The target was a winged helix-turn-helix transcriptional regulator from Cetobacterium: MKLSKTNLKLLNFINENPGLTQSEIGAKLNLSKGTISTFIKIAKNSNYVFEIKKETKIKLHPTRSGKNLFLENSLKNLIENKKAK

The starting design was a 63-residue minibinder: SPGDSPATRADKAFWNRPLEKLARWTRRRIRLAENSGDDSAENRADIRFLKRMLRRIEAKYAA

Co-folded model of the target and the binder:
Amino acid sequence: MKLSKTNLKLLNFINENPGLTQSEIGAKLNLSKGTISTFIKIAKNSNYVFEIKKETKIKLHPTRSGKNLFLENSLKNLIENKKAK
Amino acid sequence: SPGDSPATRADKAFWNRPLEKLARWTRRRIRLAENSGDDSAENRADIRFLKRMLRRIEAKYAA
């Protein structure tokens, strides 16, 4: 499934910083609660992230599929950025 | 490349740094998958994919 640029940014952030809550992700990326909540629903339904409950908090982690998408997009973007210069 | 000027070497290092980070992340994922004890077809396919991506990353380093 193709994700928007904002949703790819959020997925990349979760891959790089697993184990954060929605609130922590929103604060670090300066995004609204609604934006983060909508992304999390989409990403869970697409099997890119999953939730773990620890000490009454719900923490977000990438699935195998989410890690693979992160890697493919990260490499593509780096290659495109190097060639564009 | 051993013939490069100091400025050229610094420029290549700047552009290779994010590729090096991605390669390290990828190698870590491969090690975790290989050492997991998971002998499933799904894990083997994931390792093959990760190794293929690692080769692509390393092929893109600035010479």

The site lay mainly along the target's helical stretch from Arg64 to Lys82, where Phe70, Leu71, Leu75, Leu78 and Ile79 formed a hydrophobic strip with basic residues at both ends. Binder helix 1 met it through residues from Trp15 to Arg29, and helix 2 through residues from Glu42 to Lys60. All structures and binding effects described here were computed, not measured.

## Trial 1

W15H + D46F was predicted to compromise binding. Binder Trp15 had rested against target Lys82, while Asp46 had formed a salt bridge with target Arg64 and a hydrogen bond with Asn68. The variant could not be placed reliably, and neither substitution could be singled out. The start remained the working design.

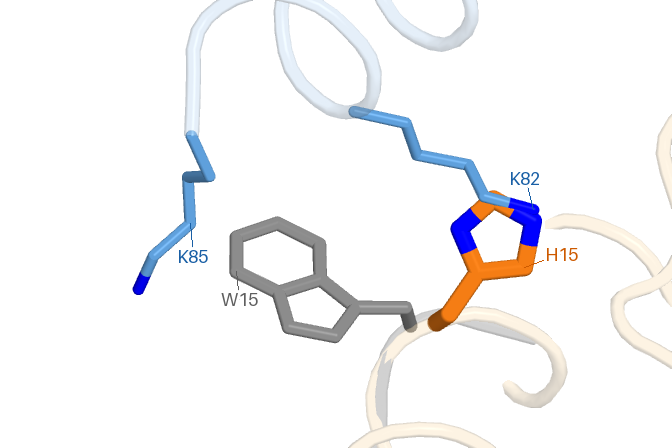
W15H overlaid on the earlier pose, with the old side chain gray, the new one orange, and target Lys82 and Lys85 blue. The close-ups each come from a single predicted structure, whose polar contacts are dashed; only those that persist from model to model count as bonds in the text.

## Trial 2

In mutant L19V + F49L, predicted binding diminished. Both substitutions shortened hydrophobic side chains, possibly thinning the cover over target Leu78 (from position 19) and Asn68 and Glu72 (from position 49), but no dependable binding geometry emerged.

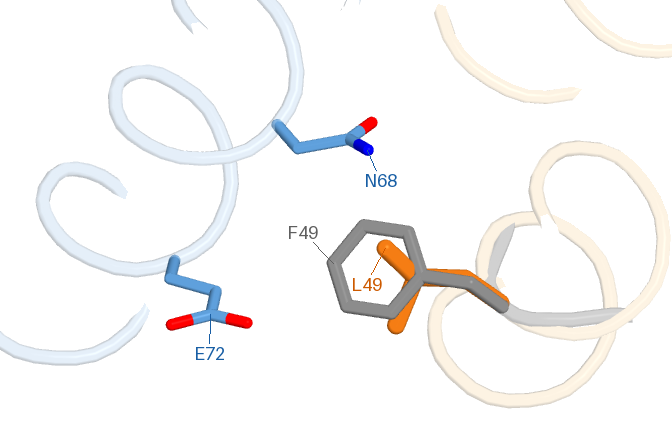
F49L overlaid on the earlier pose, beside target Asn68 and Glu72.

## Trial 3

Carrying D11H + K60A, the modelled complex appeared far more stable, and this variant became the working design. Binder Asp11 had made no lasting contact, whereas His11 lay against target Lys82 and hydrogen-bonded to the backbone of Asn81, Lys82 and Ala84. Binder Ala60 still touched target Ile79 and added a backbone hydrogen bond to Lys82, which binder Lys12 and Asn16 also engaged. Removing a positive charge may have eased that approach, although the substitutions were not tested separately.

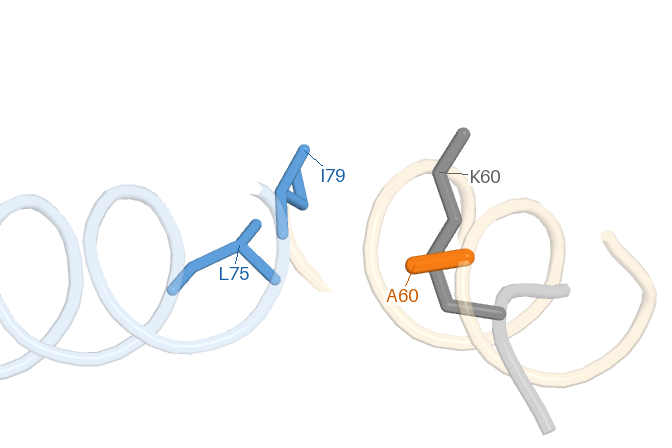
K60A beside target Leu75 and Ile79.

## Trial 4

A60S + A63H was predicted to weaken binding. Binder Ser60 kept the backbone bond to target Lys82 but left Ile79, plausibly a poor partner for a hydroxyl. Loop position 63 lost its faint touch on target Lys82, and binder His11 lost its hold on target Asn81 and Lys82.

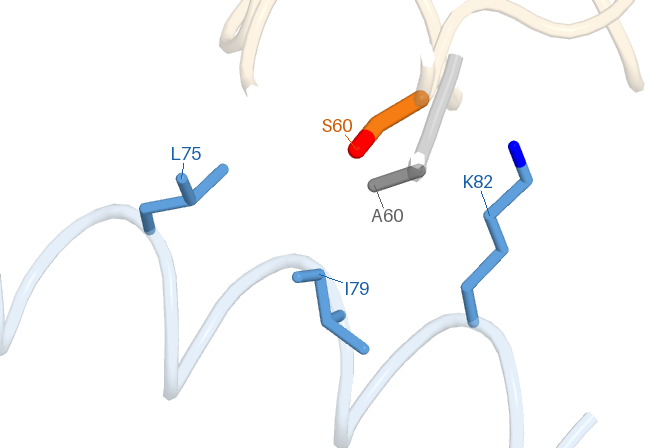
A60S beside target Leu75, Ile79 and Lys82.

## Trial 5

In mutant A7M + M53H, computed binding declined. Binder position 7 stayed off the interface. His53 hydrogen-bonded to target Glu72 but gave up methionine's contact with Leu75, suggesting that nonpolar reach mattered more. Binder His11 also lost two hydrogen bonds.

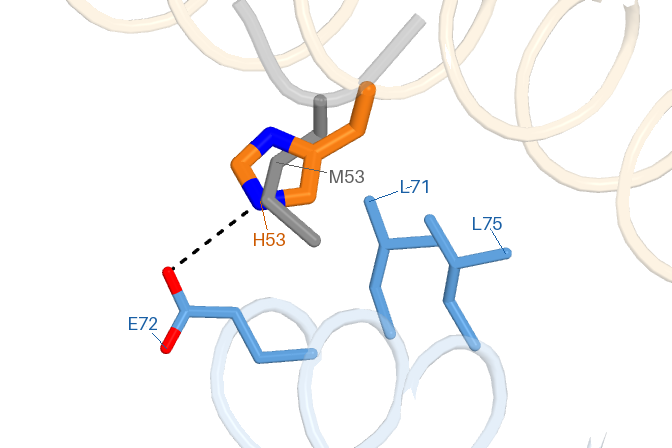
M53H beside target Leu71, Glu72 and Leu75.

## Trial 6

With R29Y + R56V, the modelled complex appeared about as stable as the working design, which was retained. Binder Tyr29 lay against target Lys67 and Val56 against target Leu75, as the arginines had, so neither charge seemed essential.

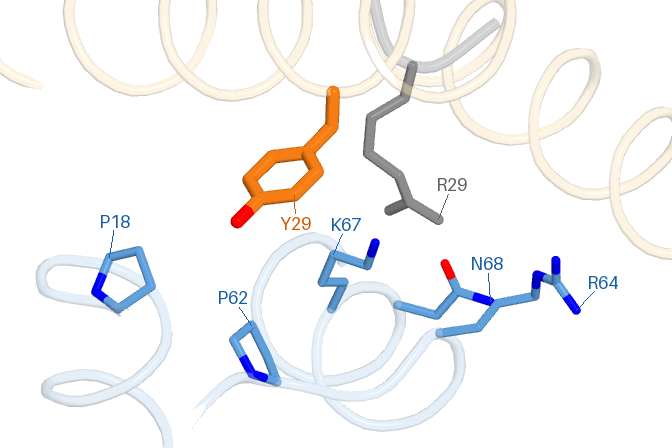
R29Y near target Arg64, Lys67 and Asn68.

## Trial 7

T8W + I57W was predicted to compromise binding severely, and no reliable complex emerged. Binder Thr8 had hydrogen-bonded to target Lys85, and Ile57 had contacted target Leu75. One or both indole rings may have been too bulky.

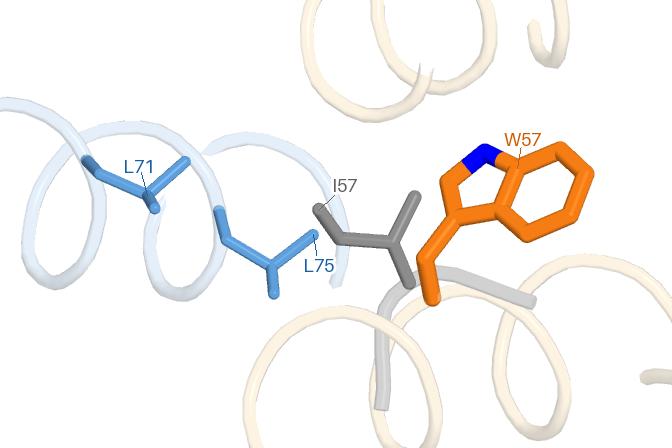
I57W beside target Leu71 and Leu75.

## Trial 8

In mutant N16M + A60M, predicted binding diminished. Binder Met60 reached beyond target Ile79 to Leu78 and Lys82, but Met16 could not replace asparagine's hydrogen bond to target Lys82. Binder His11 and Lys12 also lost contacts, so the added packing apparently did not repay the disturbed network.

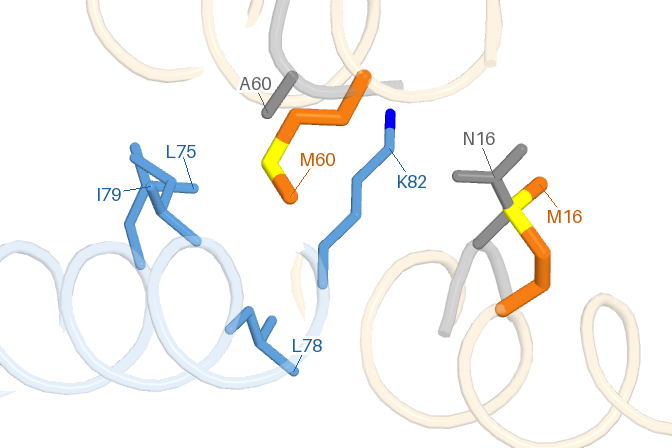
N16M + A60M with target Leu75, Leu78, Ile79 and Lys82.

## Trial 9

Carrying D46F + I57L, the modelled complex appeared more stable, and both substitutions entered the working design. Binder Phe46 traded the salt bridge with target Arg64 for packing across Arg64, Lys67 and Asn68, while Leu57 still met target Leu75. The long hydrocarbon stems of arginine and lysine can support an aromatic ring, which may explain the gain. D46F had fared worse in trial 1, with a different partner and background.

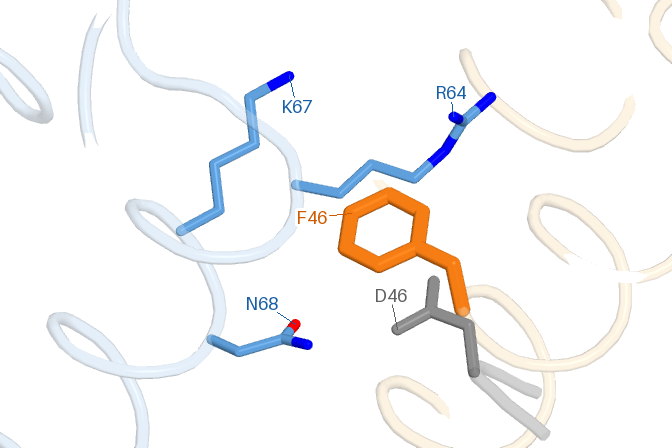
D46F beside target Arg64, Lys67 and Asn68.

## Trial 10

H11Y alone was predicted to weaken binding greatly. Binder Tyr11 only grazed target Lys82 and made none of histidine's three hydrogen bonds to the target backbone. Binder Lys12, Asn16 and Ala60 lost contacts too, suggesting that the compact imidazole organized this end of the interface.

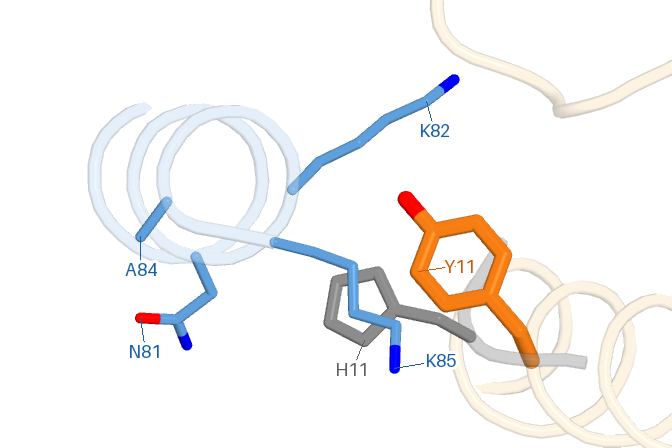
H11Y beside target Asn81, Lys82, Ala84 and Lys85.

## Trial 11

In mutant T26I, computed binding fell sharply. Binder Thr26 had merely brushed target Leu71, and Ile26 made no lasting contact, a difference too small to explain the result. The helices may have shifted, since binder Leu22 left target Phe70 and Ser74 while helix 2 gained contacts.

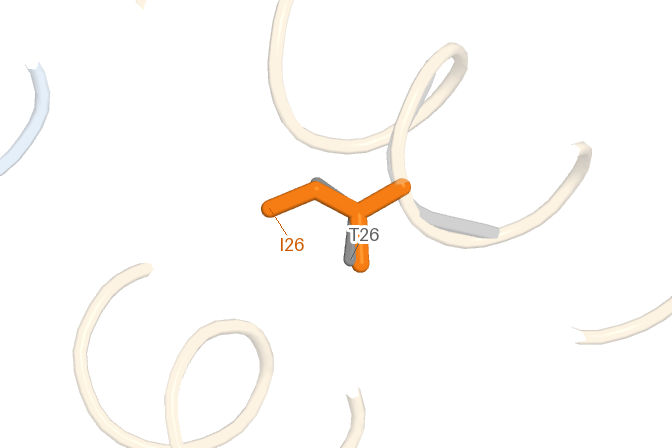
T26I, with the earlier binder overlaid on the new pose and no target residue near enough to draw.

## Trial 12

With W15D, the modelled complex appeared far less stable than the working design. Binder Trp15 had spanned target Leu78, Asn81 and Lys82, and the variant could not be positioned with confidence. A small carboxylate apparently could not replace that broad surface, even near a lysine.

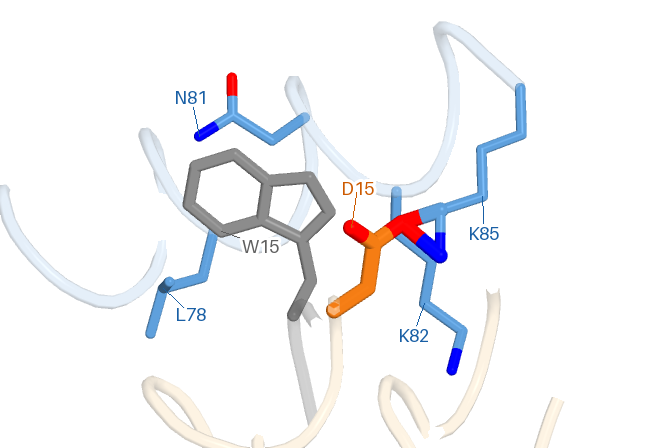
W15D beside target Leu78, Asn81, Lys82 and Lys85.

## Trial 13

M53V was predicted to impair binding. Binder Met53 had bridged target Leu71, Glu72 and Leu75, whereas the shorter valine reached only Leu71. As with histidine, losing target Leu75 was a likely cost.

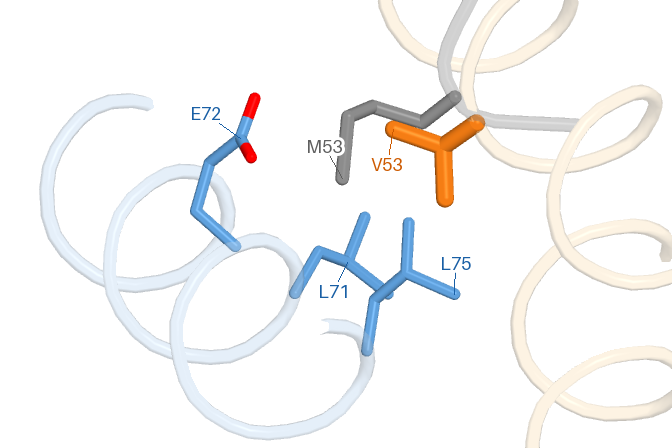
M53V beside target Leu71, Glu72 and Leu75.

## Trial 14

In mutant A7E + F46D, predicted binding diminished. Binder Asp46 regained its salt bridge with target Arg64, but packing against Lys67 and Asn68 disappeared, as did a bridge from binder Asp38 to that arginine. Because position 7 made no steady contact, losing the ring was the likelier cause.

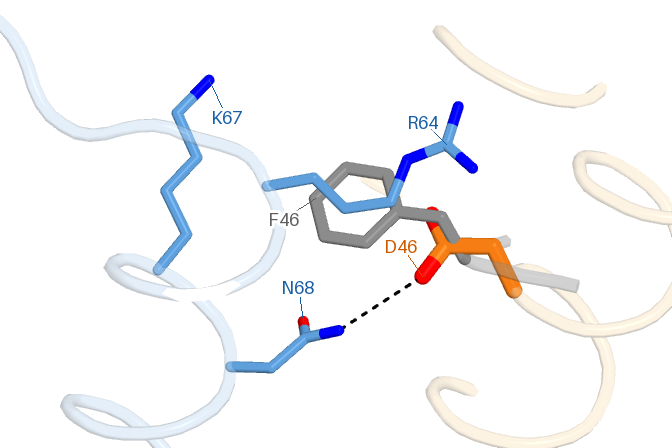
F46D beside target Arg64, Lys67 and Asn68.

## Trial 15

Carrying W15R + L50M, the modelled complex appeared far less stable. Binder Met50 met target Leu71 more fully than leucine had, but Arg15 kept none of tryptophan's contacts, and binder His11 let go of target Asn81 and Lys82. The missing indole probably dominated.

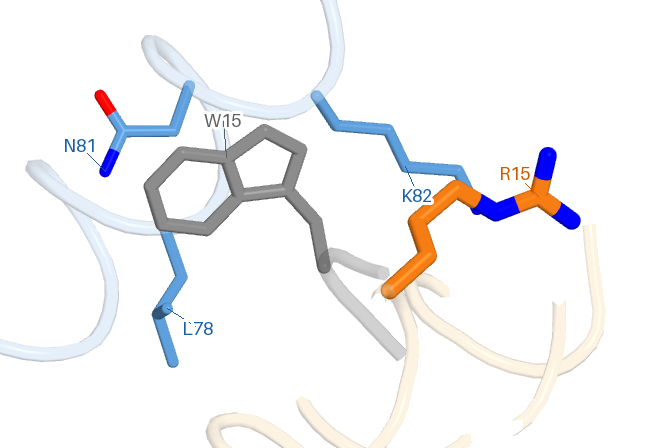
W15R beside target Leu78, Asn81 and Lys82.

## Trial 16

L19V + L50Y was predicted to compromise binding severely. Binder Val19 still touched target Leu78, and Tyr50 improved on leucine's marginal contact with target Leu71 while hydrogen-bonding to Asn68. These local contacts did not explain the drop, although binder His11 again lost two hydrogen bonds.

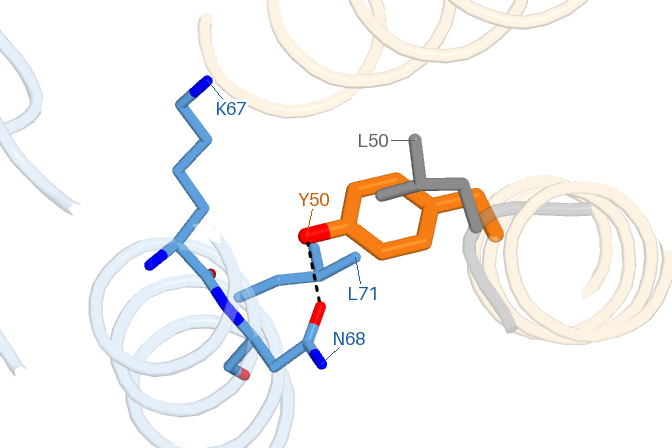
L50Y beside target Lys67, Asn68 and Leu71.

## Trial 17

In mutant W15M + R56K, computed binding was greatly diminished. Binder Lys56 preserved the contact with target Leu75, but Met15 only skimmed target Asn81, and binder His11 loosened once more. Hydrophobicity without a broad ring seemed insufficient at position 15.

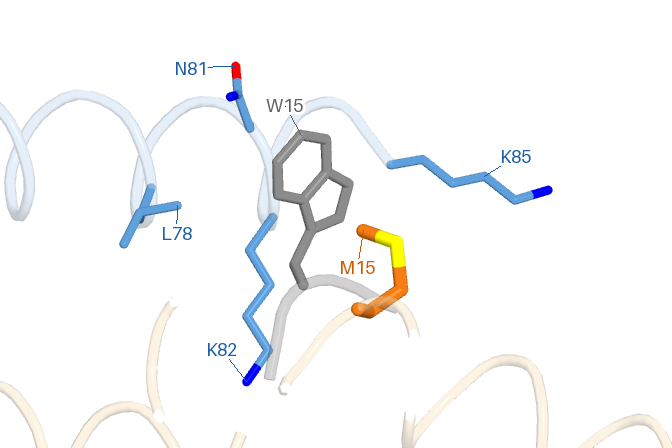
W15M beside target Leu78, Asn81, Lys82 and Lys85.

## Trial 18

With H11L + W25S, the modelled complex appeared far less stable, and its geometry was uncertain. Leucine lacked the hydrogen-bonding groups of binder His11, and serine lacked the ring that had covered target Lys67 and Phe70. Either loss could have contributed.

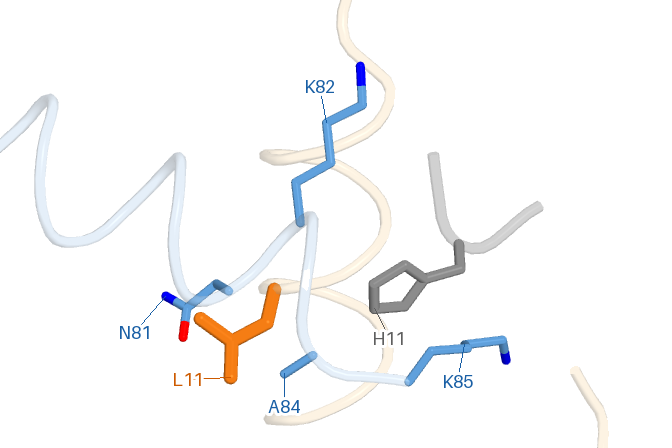
H11L overlaid on the earlier pose, beside target Asn81, Lys82, Ala84 and Lys85.

## Trial 19

R29Q was predicted to boost binding and joined the working design. Binder Arg29 had held a positive charge close to target Lys67, whereas Gln29 kept the packing and added a hydrogen bond. Since uncharged tyrosine had brought no gain alongside R56V, the new bond probably mattered beyond simple relief of repulsion.

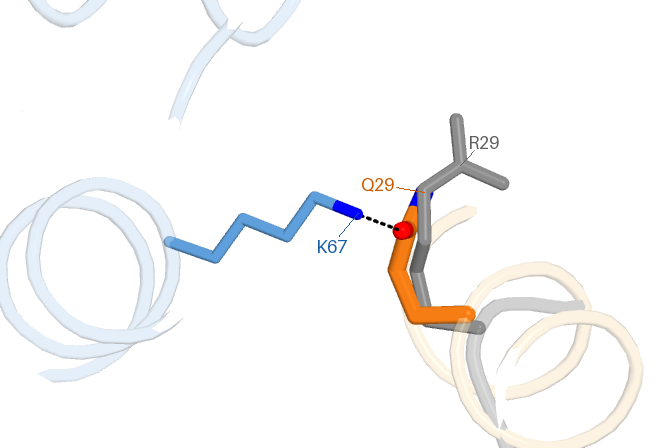
R29Q beside target Lys67.

## The resulting design

The best design carried D11H + R29Q + D46F + I57L + K60A and ranked far above the start in predicted binding: SPGDSPATRAHKAFWNRPLEKLARWTRRQIRLAENSGDDSAENRAFIRFLKRMLRRLEAAYAA

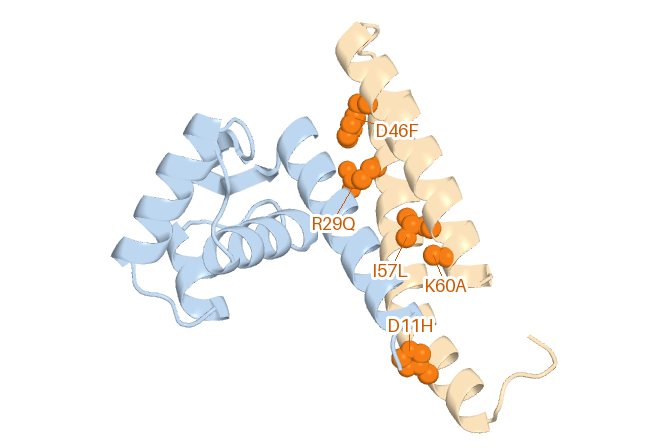
The final complex, with the target pale blue, the binder pale orange and side chains differing from the start as orange spheres.

## What the predictions favored

Around target Leu78 to Ala84, the predictions favored binder His11 for hydrogen bonds to the backbone and Trp15 for broad aromatic packing, supported by a polar Asn16 and a small, nonpolar Ala60. Along the hydrophobic strip, they favored a long, flexible Met53, with binder Pro18, Leu19, Leu22, Trp25, Phe49 and Leu57 supplying the surrounding contacts. Near target Arg64 and Lys67, they favored an aromatic ring at binder position 46 and a neutral hydrogen-bond acceptor at 29, leaving the salt bridge to binder Asp38.

The clearest changes to avoid were replacing binder His11 or Trp15, shortening Met53 and exchanging Thr26 for isoleucine. Paired substitutions also cautioned, less conclusively, against larger side chains at binder positions 50, 57 and 60. Extra local contacts did not improve predicted binding when the network around target Lys82 was disturbed.